The starting design was a nanobody set against a bacterial DUF86 domain-containing protein, at a site formed by helices and a loop.

Target: MRLETRKLLEDMRQACALVHGFTAGKTLADYQADALLRSGVERQFEIIGKALGRLLRTDPQTAAQISQYRRIISFRNVLIHGYDVVEDEVVWDVVQRDLPVLHREVEAFLALP

Starting nanobody: QVQLVETGGGLVQAGGSLRLSCATSGFDFYFSPLGWYRQAPGKERELVASISLGGKTKYADSVKGRFTISRDNAKNTISLEMNSLKPDDTAVYYCNIKTFDDGPEDNWGQGTQVTVSS

The predicted pose of the binder on its target:
């Protein structure tokens, strides 16, 4: 594995773990009521999407094996450029449904020699 | 590239129905806000119906209860079911998709004519 590829995967792993920690034991209602929590989660998705976008440019073969990589990058673009159309329920749904898949895939790559 | 193609327009009698469809390609459909707009001669383009990222629908007051917007993520299509049509509904109808790849951008189809005769 290239050093840059490992670094980007490690950055994504750390961001996934932080989102998990931030949201553990919480509900959508908790998320909607807590602006600090929302800001923290969104920031970590911005890091994930930026890291994945760079991975796509520098190691496209590895990036292509991350299921939903285009959707994750598109979601990050909405967070950055479309803040006025972002809905808490959409972000929460990504946290509950898509983030665990990404986290497992990144861990699997980092387990390789 | 982003492409939007509207179909389903035509001439219909007042009280009739039409179904508009918008075929889309060239972008990630899942995270794109969607809408139908219309423009009558001599008037500004106006929002008819929209679907938010979370699937919440919004309608112009003049069409509530008569029009239904929907999306099909498997086919990357947007539809507008139009019932109880009135002469005032006569316009060119446009589908719109907002993308964010290089900042916010509205993407428009070429439009489809709907003409409602009395």
């Amino acid at each position: 594995m290239r050093l840059e590829t490992r670094k980007l995967l490690e950055d994504m792993r750390q961001a996934c773990a932080l989102v998990h920690g931030f949201t553990a034991g919480k509900t959508l209602a908790d998320y909607q009521a807590d602006a600090l929590l929302r800001s923290g989660v969104e920031r970590q998705f911005e890091i994930i999407g930026k890291a994945l976008g760079r991975l796509l440019r520098t190691d496209p073969q590895t990036a292509a094996q991350i299921s939903q990589y285009r959707r994750i990058i598109s979601f990050r673009n909405v967070l950055i450029h479309g803040y006025d159309v972002v809905e808490d329920e959409v972000v929460w749904d990504v946290v509950q449904r898509d983030l665990p898949v990404l986290h497992r895939e990144v861990e699997a790559f980092l387990a390789l020699p | 590239q982003v492409q939007l193609v509207e179909t389903g327009g035509g001439l219909v009698q007042a009280g009739g129905s039409l179904r508009l469809s918008c075929a889309t390609s060239g972008f990630d459909f899942y995270f794109s806000p969607l809408g139908w707009y219309r423009q009558a001669p001599g008037k500004e383009r106006e929002l008819v119906a929209s679907i938010s990222l979370g699937g919440k629908t919004k309608y112009a007051d003049s069409v509530k209860g008569r029009f239904t917007i929907s999306r099909d993520n498997a086919k990357n299509t947007i539809s507008l079911e139009m019932n109880s049509l009135k002469p005032d509904d006569t316009a060119v109808y446009y589908c719109n998709i907002k993308t964010f790849d290089d900042g916010p951008e509205d993407n428009w189809g070429q439009g489809t004519q709907v003409t409602v005769s009395s």

Residues are numbered sequentially along each chain, not by an antibody scheme. In CDR1, Asp28 met the target's Ser74, Tyr30 met Arg71, Phe31 lay against Arg71, Phe75, Val90 and Val94, and Pro33 touched Val85. In CDR2, Ser52 and the Gly54 backbone hydrogen-bonded to the target's Glu87, while Leu53 touched Val85. From CDR3, Phe100 rested among the target's Asn77, Val78, His81, Gly82 and Val85.

All structures and binding effects here were computed, not measured, and may be mistaken. Each mutant was built on the baseline, the best design up to then.

## Mutant 1: positions 53 and 100

Predicted affinity after mutating leucine 53 to valine and phenylalanine 100 to leucine stood far below the starting baseline. No reliable pose emerged. Both side chains had touched the target's Val85, and shrinking them may have removed needed hydrophobic contact.

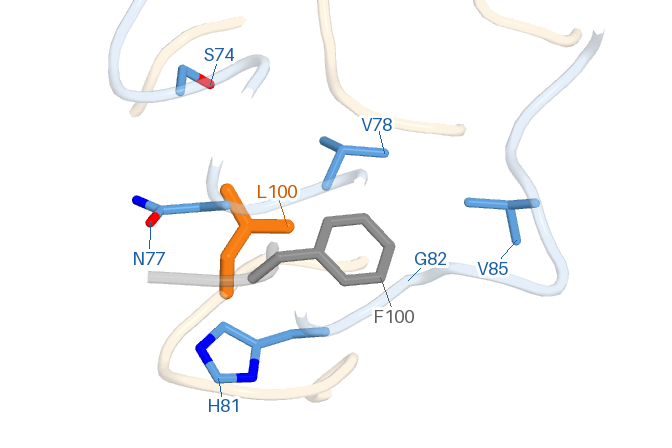
Phenylalanine 100 to leucine, overlaid on the earlier pose near Val78 and His81, with the old side chain gray, the new orange and target residues blue. Throughout, dashed lines are the polar contacts of just the one model drawn; the text follows the consensus of the predictions, so the two can differ.

## Mutant 2: positions 28 and 30

With aspartate 28 to asparagine and tyrosine 30 to histidine in place, predicted binding stayed about level. Asn28 still met the target's Ser74, while His30 only grazed Arg71. The baseline stayed.

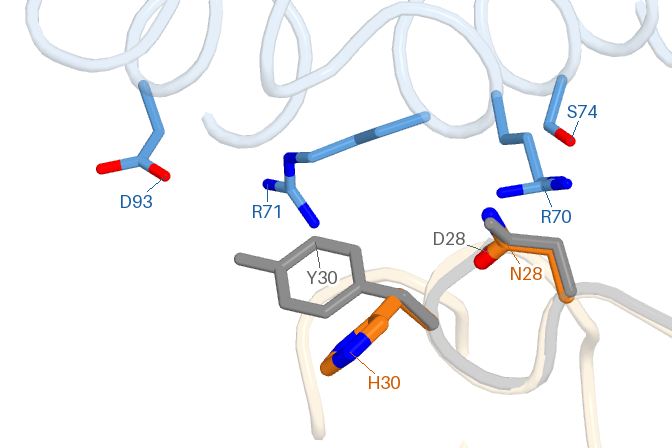
Aspartate 28 to asparagine and tyrosine 30 to histidine, near the target's Arg71 and Ser74.

## Mutant 3: positions 52, 101 and 103

The mutant combining serine 52 to threonine, aspartate 101 to asparagine and glycine 103 to histidine was predicted to engage the target far less strongly. It could not be placed reliably. Only Ser52 had made a firm contact, with the target's Glu87, but any mutation could have been responsible.

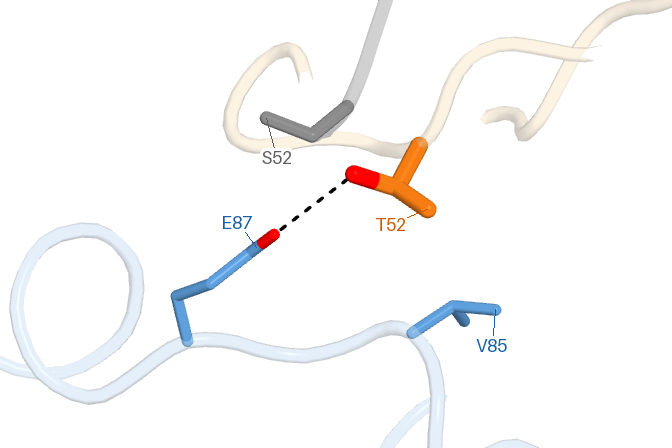
Serine 52 to threonine, beside the target's Val85 and Glu87.

## Mutant 4: position 52

Predicted affinity after serine 52 to threonine alone fell below the baseline. Thr52 kept the hydrogen bond to the target's Glu87 and pressed against it, but Leu53 lost the target's Val85. The added methyl group may have crowded CDR2.

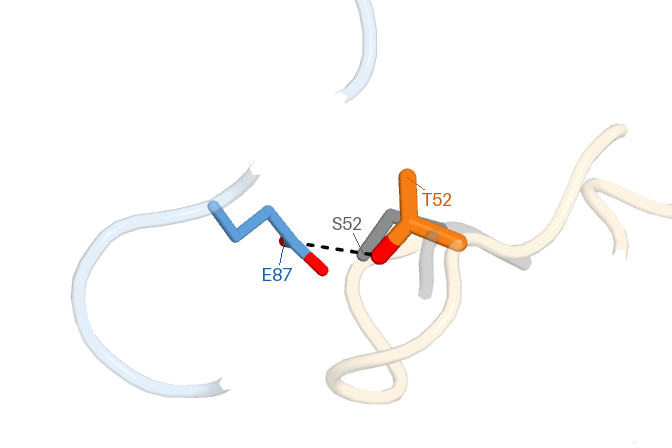
Serine 52 to threonine, beside the target's Glu87.

## Mutant 5: positions 31, 53 and 102

With phenylalanine 31 to leucine, leucine 53 to methionine and aspartate 102 to glutamate in place, predicted binding rose. Leu31 kept the target's Arg71 and Phe75 and traded Val90 and Val94 for Ser74. Flexible Met53 left Val85 for the hydrophobic Val78 and Val90, and its backbone hydrogen-bonded to Glu87. Glu102 merely brushed His81.

Nearby, Asp28 moved to the target's Arg71, and Tyr30 gained Val90 and a hydrogen bond to Asp93. Credit could not be divided, and all three mutations entered the baseline.

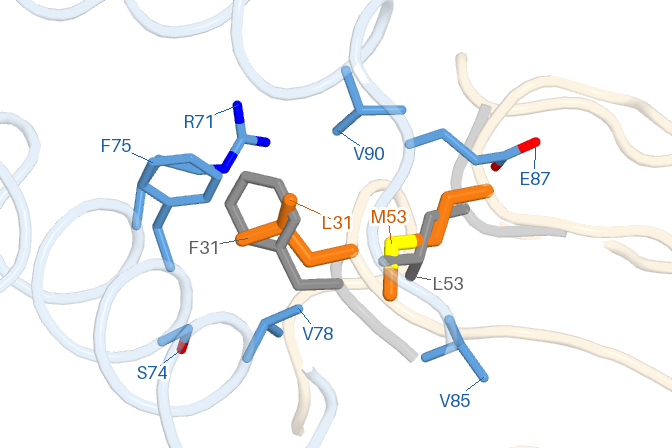
Phenylalanine 31 to leucine and leucine 53 to methionine, near the target's Phe75, Val78 and Val90.

## Mutant 6: positions 30, 100 and 101

The mutant with tyrosine 30 to phenylalanine, phenylalanine 100 to histidine and aspartate 101 to threonine engaged far less strongly in the predictions. Its pose was uncertain. Losing the hydroxyl that bonded to the target's Asp93, or putting a polar ring beside its Val78 and Val85, could have contributed.

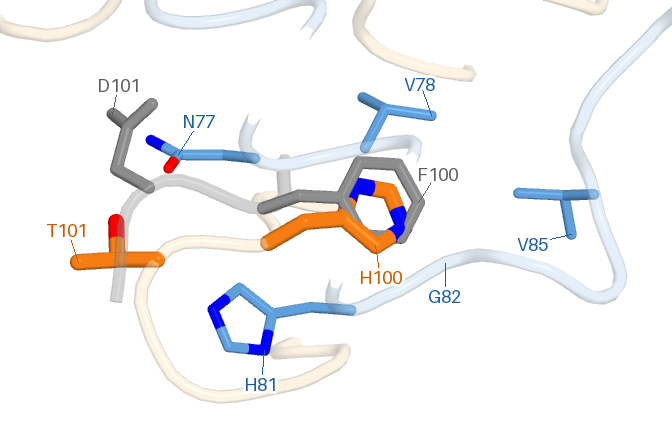
Phenylalanine 100 to histidine and aspartate 101 to threonine, near the target's Val78 and His81.

## Mutant 7: position 54

Predicted affinity after glycine 54 to alanine stood above the baseline. Ala54 kept the backbone hydrogen bond to the target's Glu87 and added a snug contact there, apparently outweighing Lys56's lost salt bridge to the same glutamate. Alanine was carried forward.

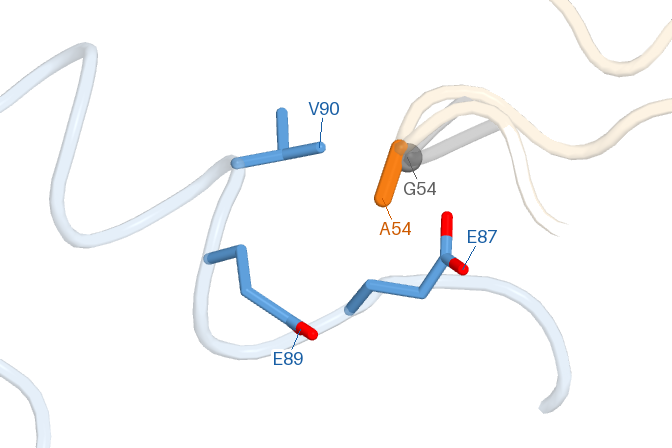
Glycine 54 to alanine, near the target's Glu87, Glu89 and Val90.

## Mutant 8: positions 100, 104 and 106

With phenylalanine 100 to tryptophan, proline 104 to valine and aspartate 106 to glutamate in place, predicted binding fell sharply. Trp100 added the target's Ser74 and a backbone hydrogen bond to Asn77, Val104 settled against His81, and Glu106 stayed clear. However, Met53 lost Val90 and Pro33 lost Val85. Replacing the rigid proline may have loosened CDR3.

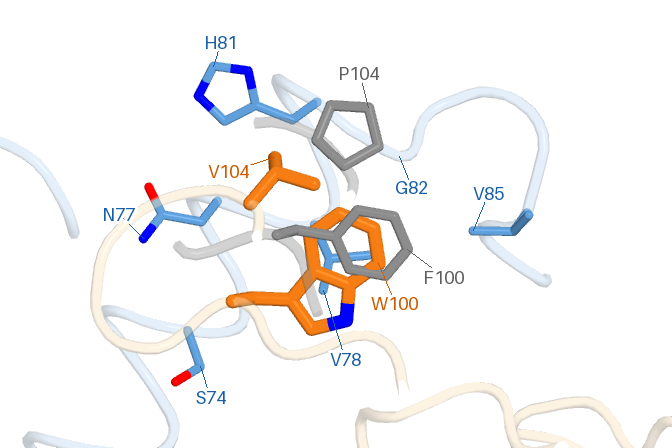
Phenylalanine 100 to tryptophan and proline 104 to valine, near the target's Asn77 and His81.

## Mutant 9: positions 56, 100 and 104

The mutant carrying lysine 56 to arginine, phenylalanine 100 to tryptophan and proline 104 to valine was predicted to engage less strongly than the baseline. Arg56 paired with the target's Glu87 as well as Glu89, Trp100 kept phenylalanine's partners, and Val104 met His81. Only Pro33's contact with Val85 disappeared, so the contacts explained little.

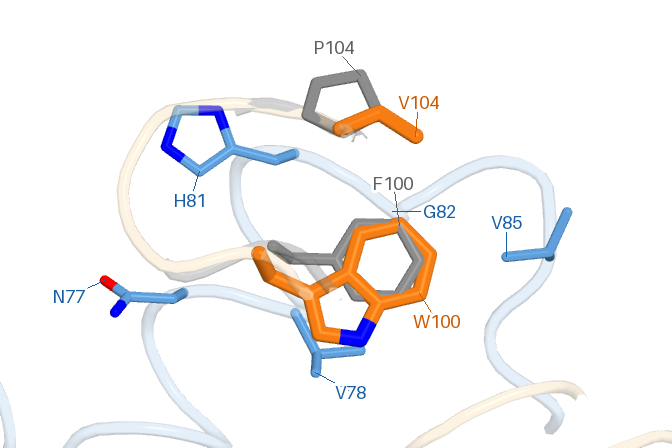
Phenylalanine 100 to tryptophan and proline 104 to valine, near the target's His81 and Val85.

## Mutant 10: positions 34 and 100

Predicted affinity after leucine 34 to glycine and phenylalanine 100 to tryptophan stood roughly level with the baseline, which stayed. Position 34 remained off the interface. Trp100 again added the target's Ser74, and Asp101 formed a salt bridge to Arg70. Tryptophan could apparently fit here, making Val104 a suspect in the previous two mutants.

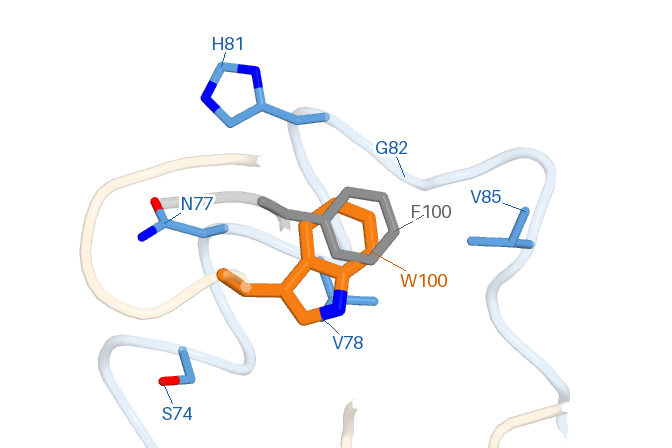
Phenylalanine 100 to tryptophan, among the target's Ser74, Asn77 and Val78.

## Mutant 11: positions 30, 52 and 103

With tyrosine 30 to phenylalanine, serine 52 to arginine and glycine 103 to glutamine in place, predicted binding dropped steeply. Phe30 could not hydrogen-bond to the target's Asp93, and Gln103 only skimmed His81. Arg52 made a salt bridge to Glu87, but Ala54 lost its side-chain contact there, suggesting crowding.

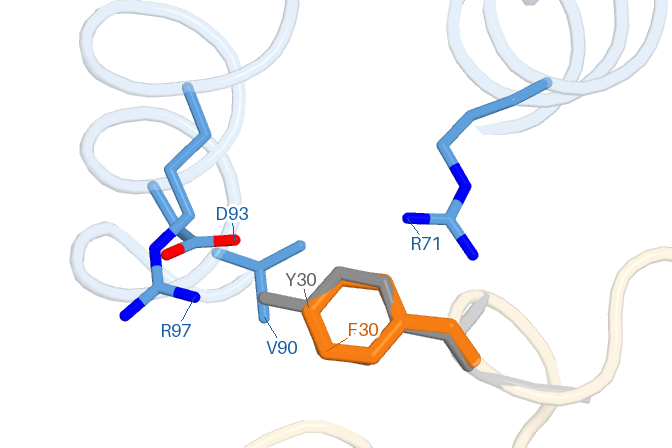
Tyrosine 30 to phenylalanine, near the target's Arg71, Val90 and Asp93.

## Mutant 12: position 100

The phenylalanine 100 to threonine mutant was predicted to engage far less strongly than the baseline. No dependable pose was found. A small, polar side chain probably could not cover the target's surface from Val78 to Val85 as the ring had.

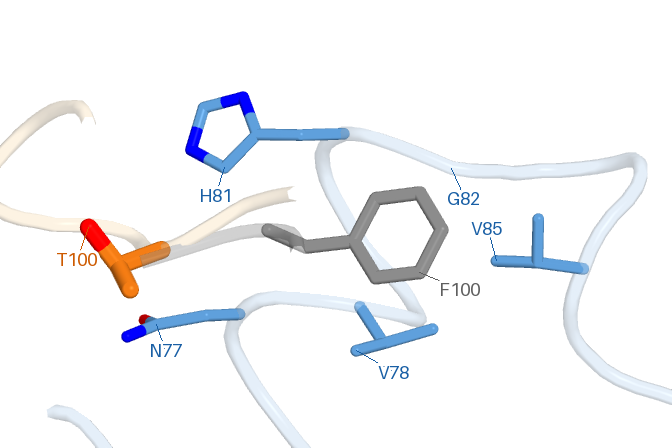
Phenylalanine 100 to threonine, near the target's Val78, His81 and Val85.

## Mutant 13: positions 34 and 56

Predicted affinity after leucine 34 to glycine and lysine 56 to arginine stood above the baseline. Lysine had paired with the target's Glu89 alone, whereas arginine's broad guanidinium group also reached Glu87. That plausibly helped, though an indirect effect of Gly34, off the interface, remained possible. Pro33 lost the target's Val85. Both mutations joined the baseline.

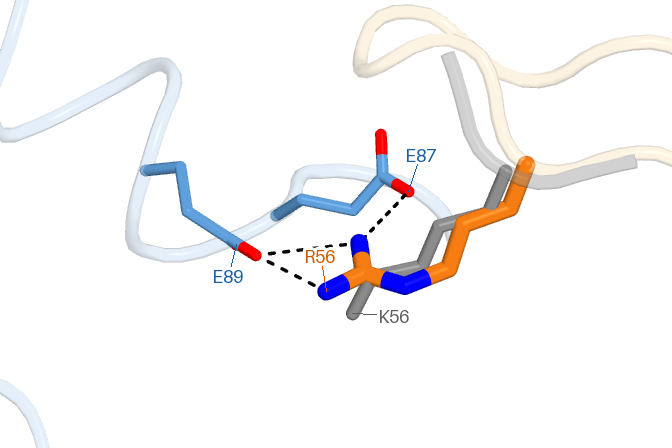
Lysine 56 to arginine, beside the target's Glu87 and Glu89.

## Mutant 14: positions 30, 52 and 103

With tyrosine 30 to arginine, serine 52 to threonine and glycine 103 to aspartate in place, predicted binding fell a long way. Arg30 formed salt bridges to the target's Asp93 and Asp98, but lost Val90 and sat near the like-charged Arg71. Thr52, unfavorable earlier on its own, still bonded to Glu87, and Asp103 hardly reached His81.

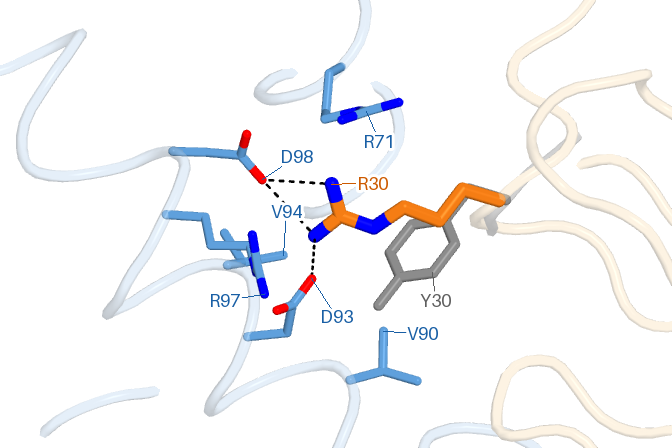
Tyrosine 30 to arginine, near the target's Arg71, Asp93 and Asp98.

## Mutant 15: positions 54, 100 and 101

The mutant with alanine 54 to tyrosine, phenylalanine 100 to serine and aspartate 101 to isoleucine engaged far less strongly in the predictions. Its placement was unresolved. Tyrosine may have been too bulky beside the target's Glu87, and serine too small to cover Val78 and Val85.

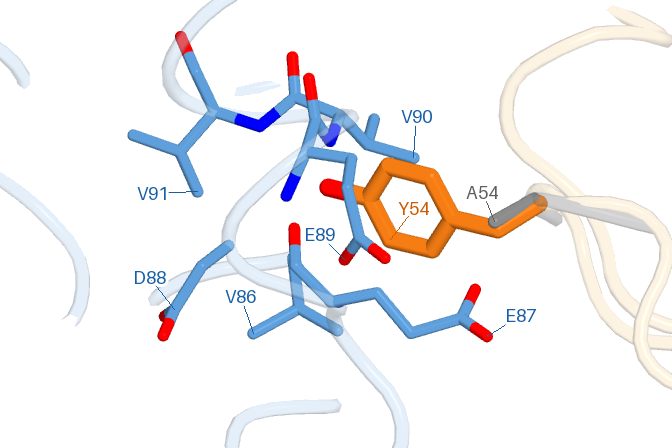
Alanine 54 to tyrosine, overlaid on the earlier pose near the target's Glu87 and Val90.

## Mutant 16: positions 30, 56 and 100

Predicted affinity after tyrosine 30 to serine, arginine 56 to lysine and phenylalanine 100 to tryptophan stood far below the baseline. Ser30 hydrogen-bonded to the target's Arg71 but gave up Val90 and Asp93, and Lys56 made neither of arginine's salt bridges. Trp100's added contacts with Ser74 and Asn77 apparently could not compensate.

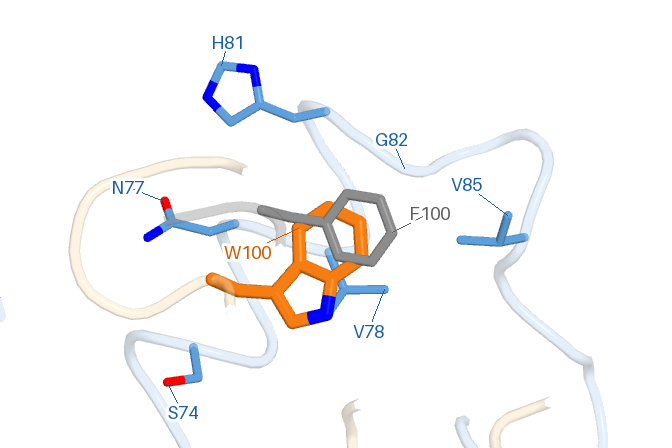
Phenylalanine 100 to tryptophan, near the target's Ser74, Asn77 and His81.

## Mutant 17: position 28

With aspartate 28 to glycine in place, predicted binding fell sharply. The salt bridge to the target's Arg71 vanished, Tyr30 lost Val90 and Asp93, and Leu31 lost Arg71. Aspartate seemed to steady CDR1. Asparagine had been tolerated in mutant 2, but position 28 then faced the target's Ser74.

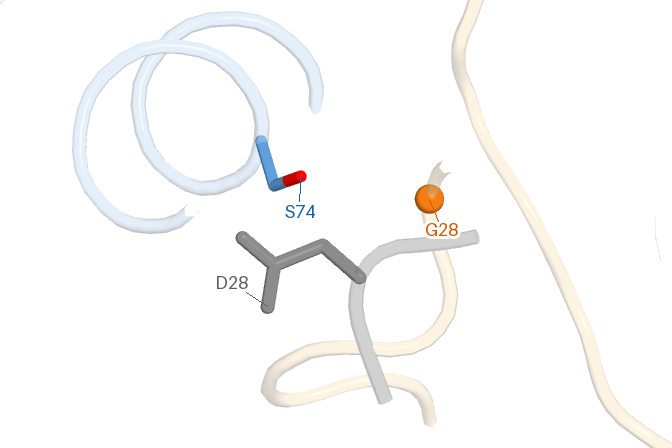
Aspartate 28 to glycine near the target's Ser74, with the old binder overlaid on the new pose.

## Mutant 18: positions 52, 56 and 101

The mutant combining serine 52 to histidine, arginine 56 to histidine and aspartate 101 to glycine was predicted to engage far less strongly. It yielded no trustworthy pose. Histidine is bulkier than serine and mostly uncharged, so the hold on the target's Glu87 and Glu89 may have failed.

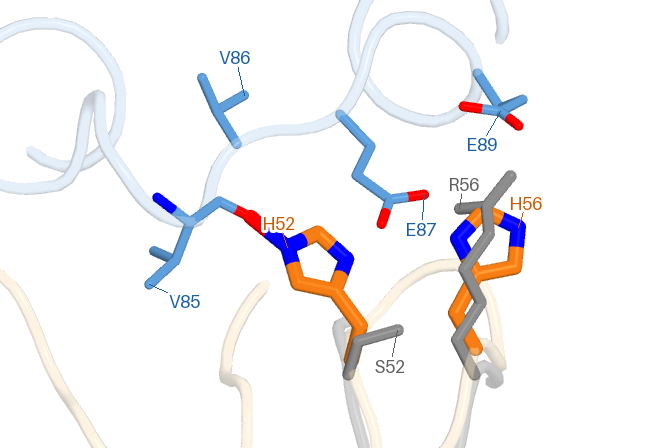
Serine 52 and arginine 56 to histidine, near the target's Glu87 and Glu89.

## The final design and the target's preferences

Mutant 13 was the best overall, carrying Leu31, Gly34, Met53, Ala54, Arg56 and Glu102. Its interface was modelled confidently, and its predicted binding was far stronger than at the start.

Final nanobody: QVQLVETGGGLVQAGGSLRLSCATSGFDFYLSPGGWYRQAPGKERELVASISMAGRTKYADSVKGRFTISRDNAKNTISLEMNSLKPDDTAVYYCNIKTFDEGPEDNWGQGTQVTVSS

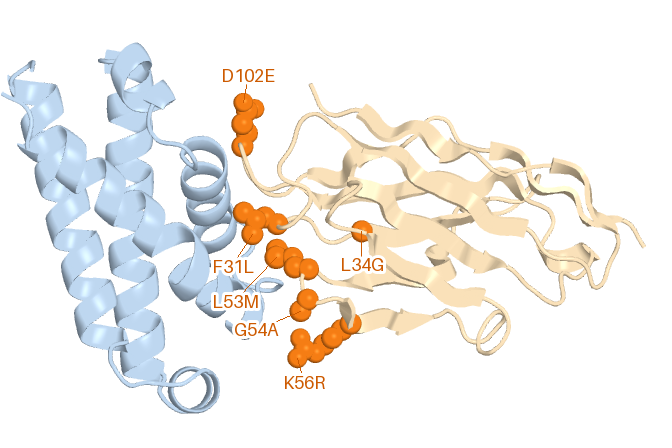
The final complex, with the target pale blue, the binder pale orange and side chains that differ from the start as orange spheres.

The predictions favored a large, hydrophobic aromatic at binder position 100, against the target's Val78, His81, Gly82 and Val85. Phenylalanine served well, while tryptophan brought no demonstrated gain. In CDR1, they favored aspartate at 28 for the target's Arg71, and tyrosine at 30, whose ring met Val90 and whose hydroxyl reached Asp93.

Around the target's Glu87 and Glu89, they favored a small hydrogen-bonding serine at 52, alanine at 54 and a long, positive arginine at 56. Hydrophobic Leu31, against the target's Phe75, and Met53, against Val78, Val86 and Val90, completed the interface, though they were only tested together.

The predictions argued against small or polar residues at 100, glycine at 28 and anything larger than serine at 52. From combined mutations, they also cautioned against bulk at 54, a positive charge at 30 and replacing Pro104.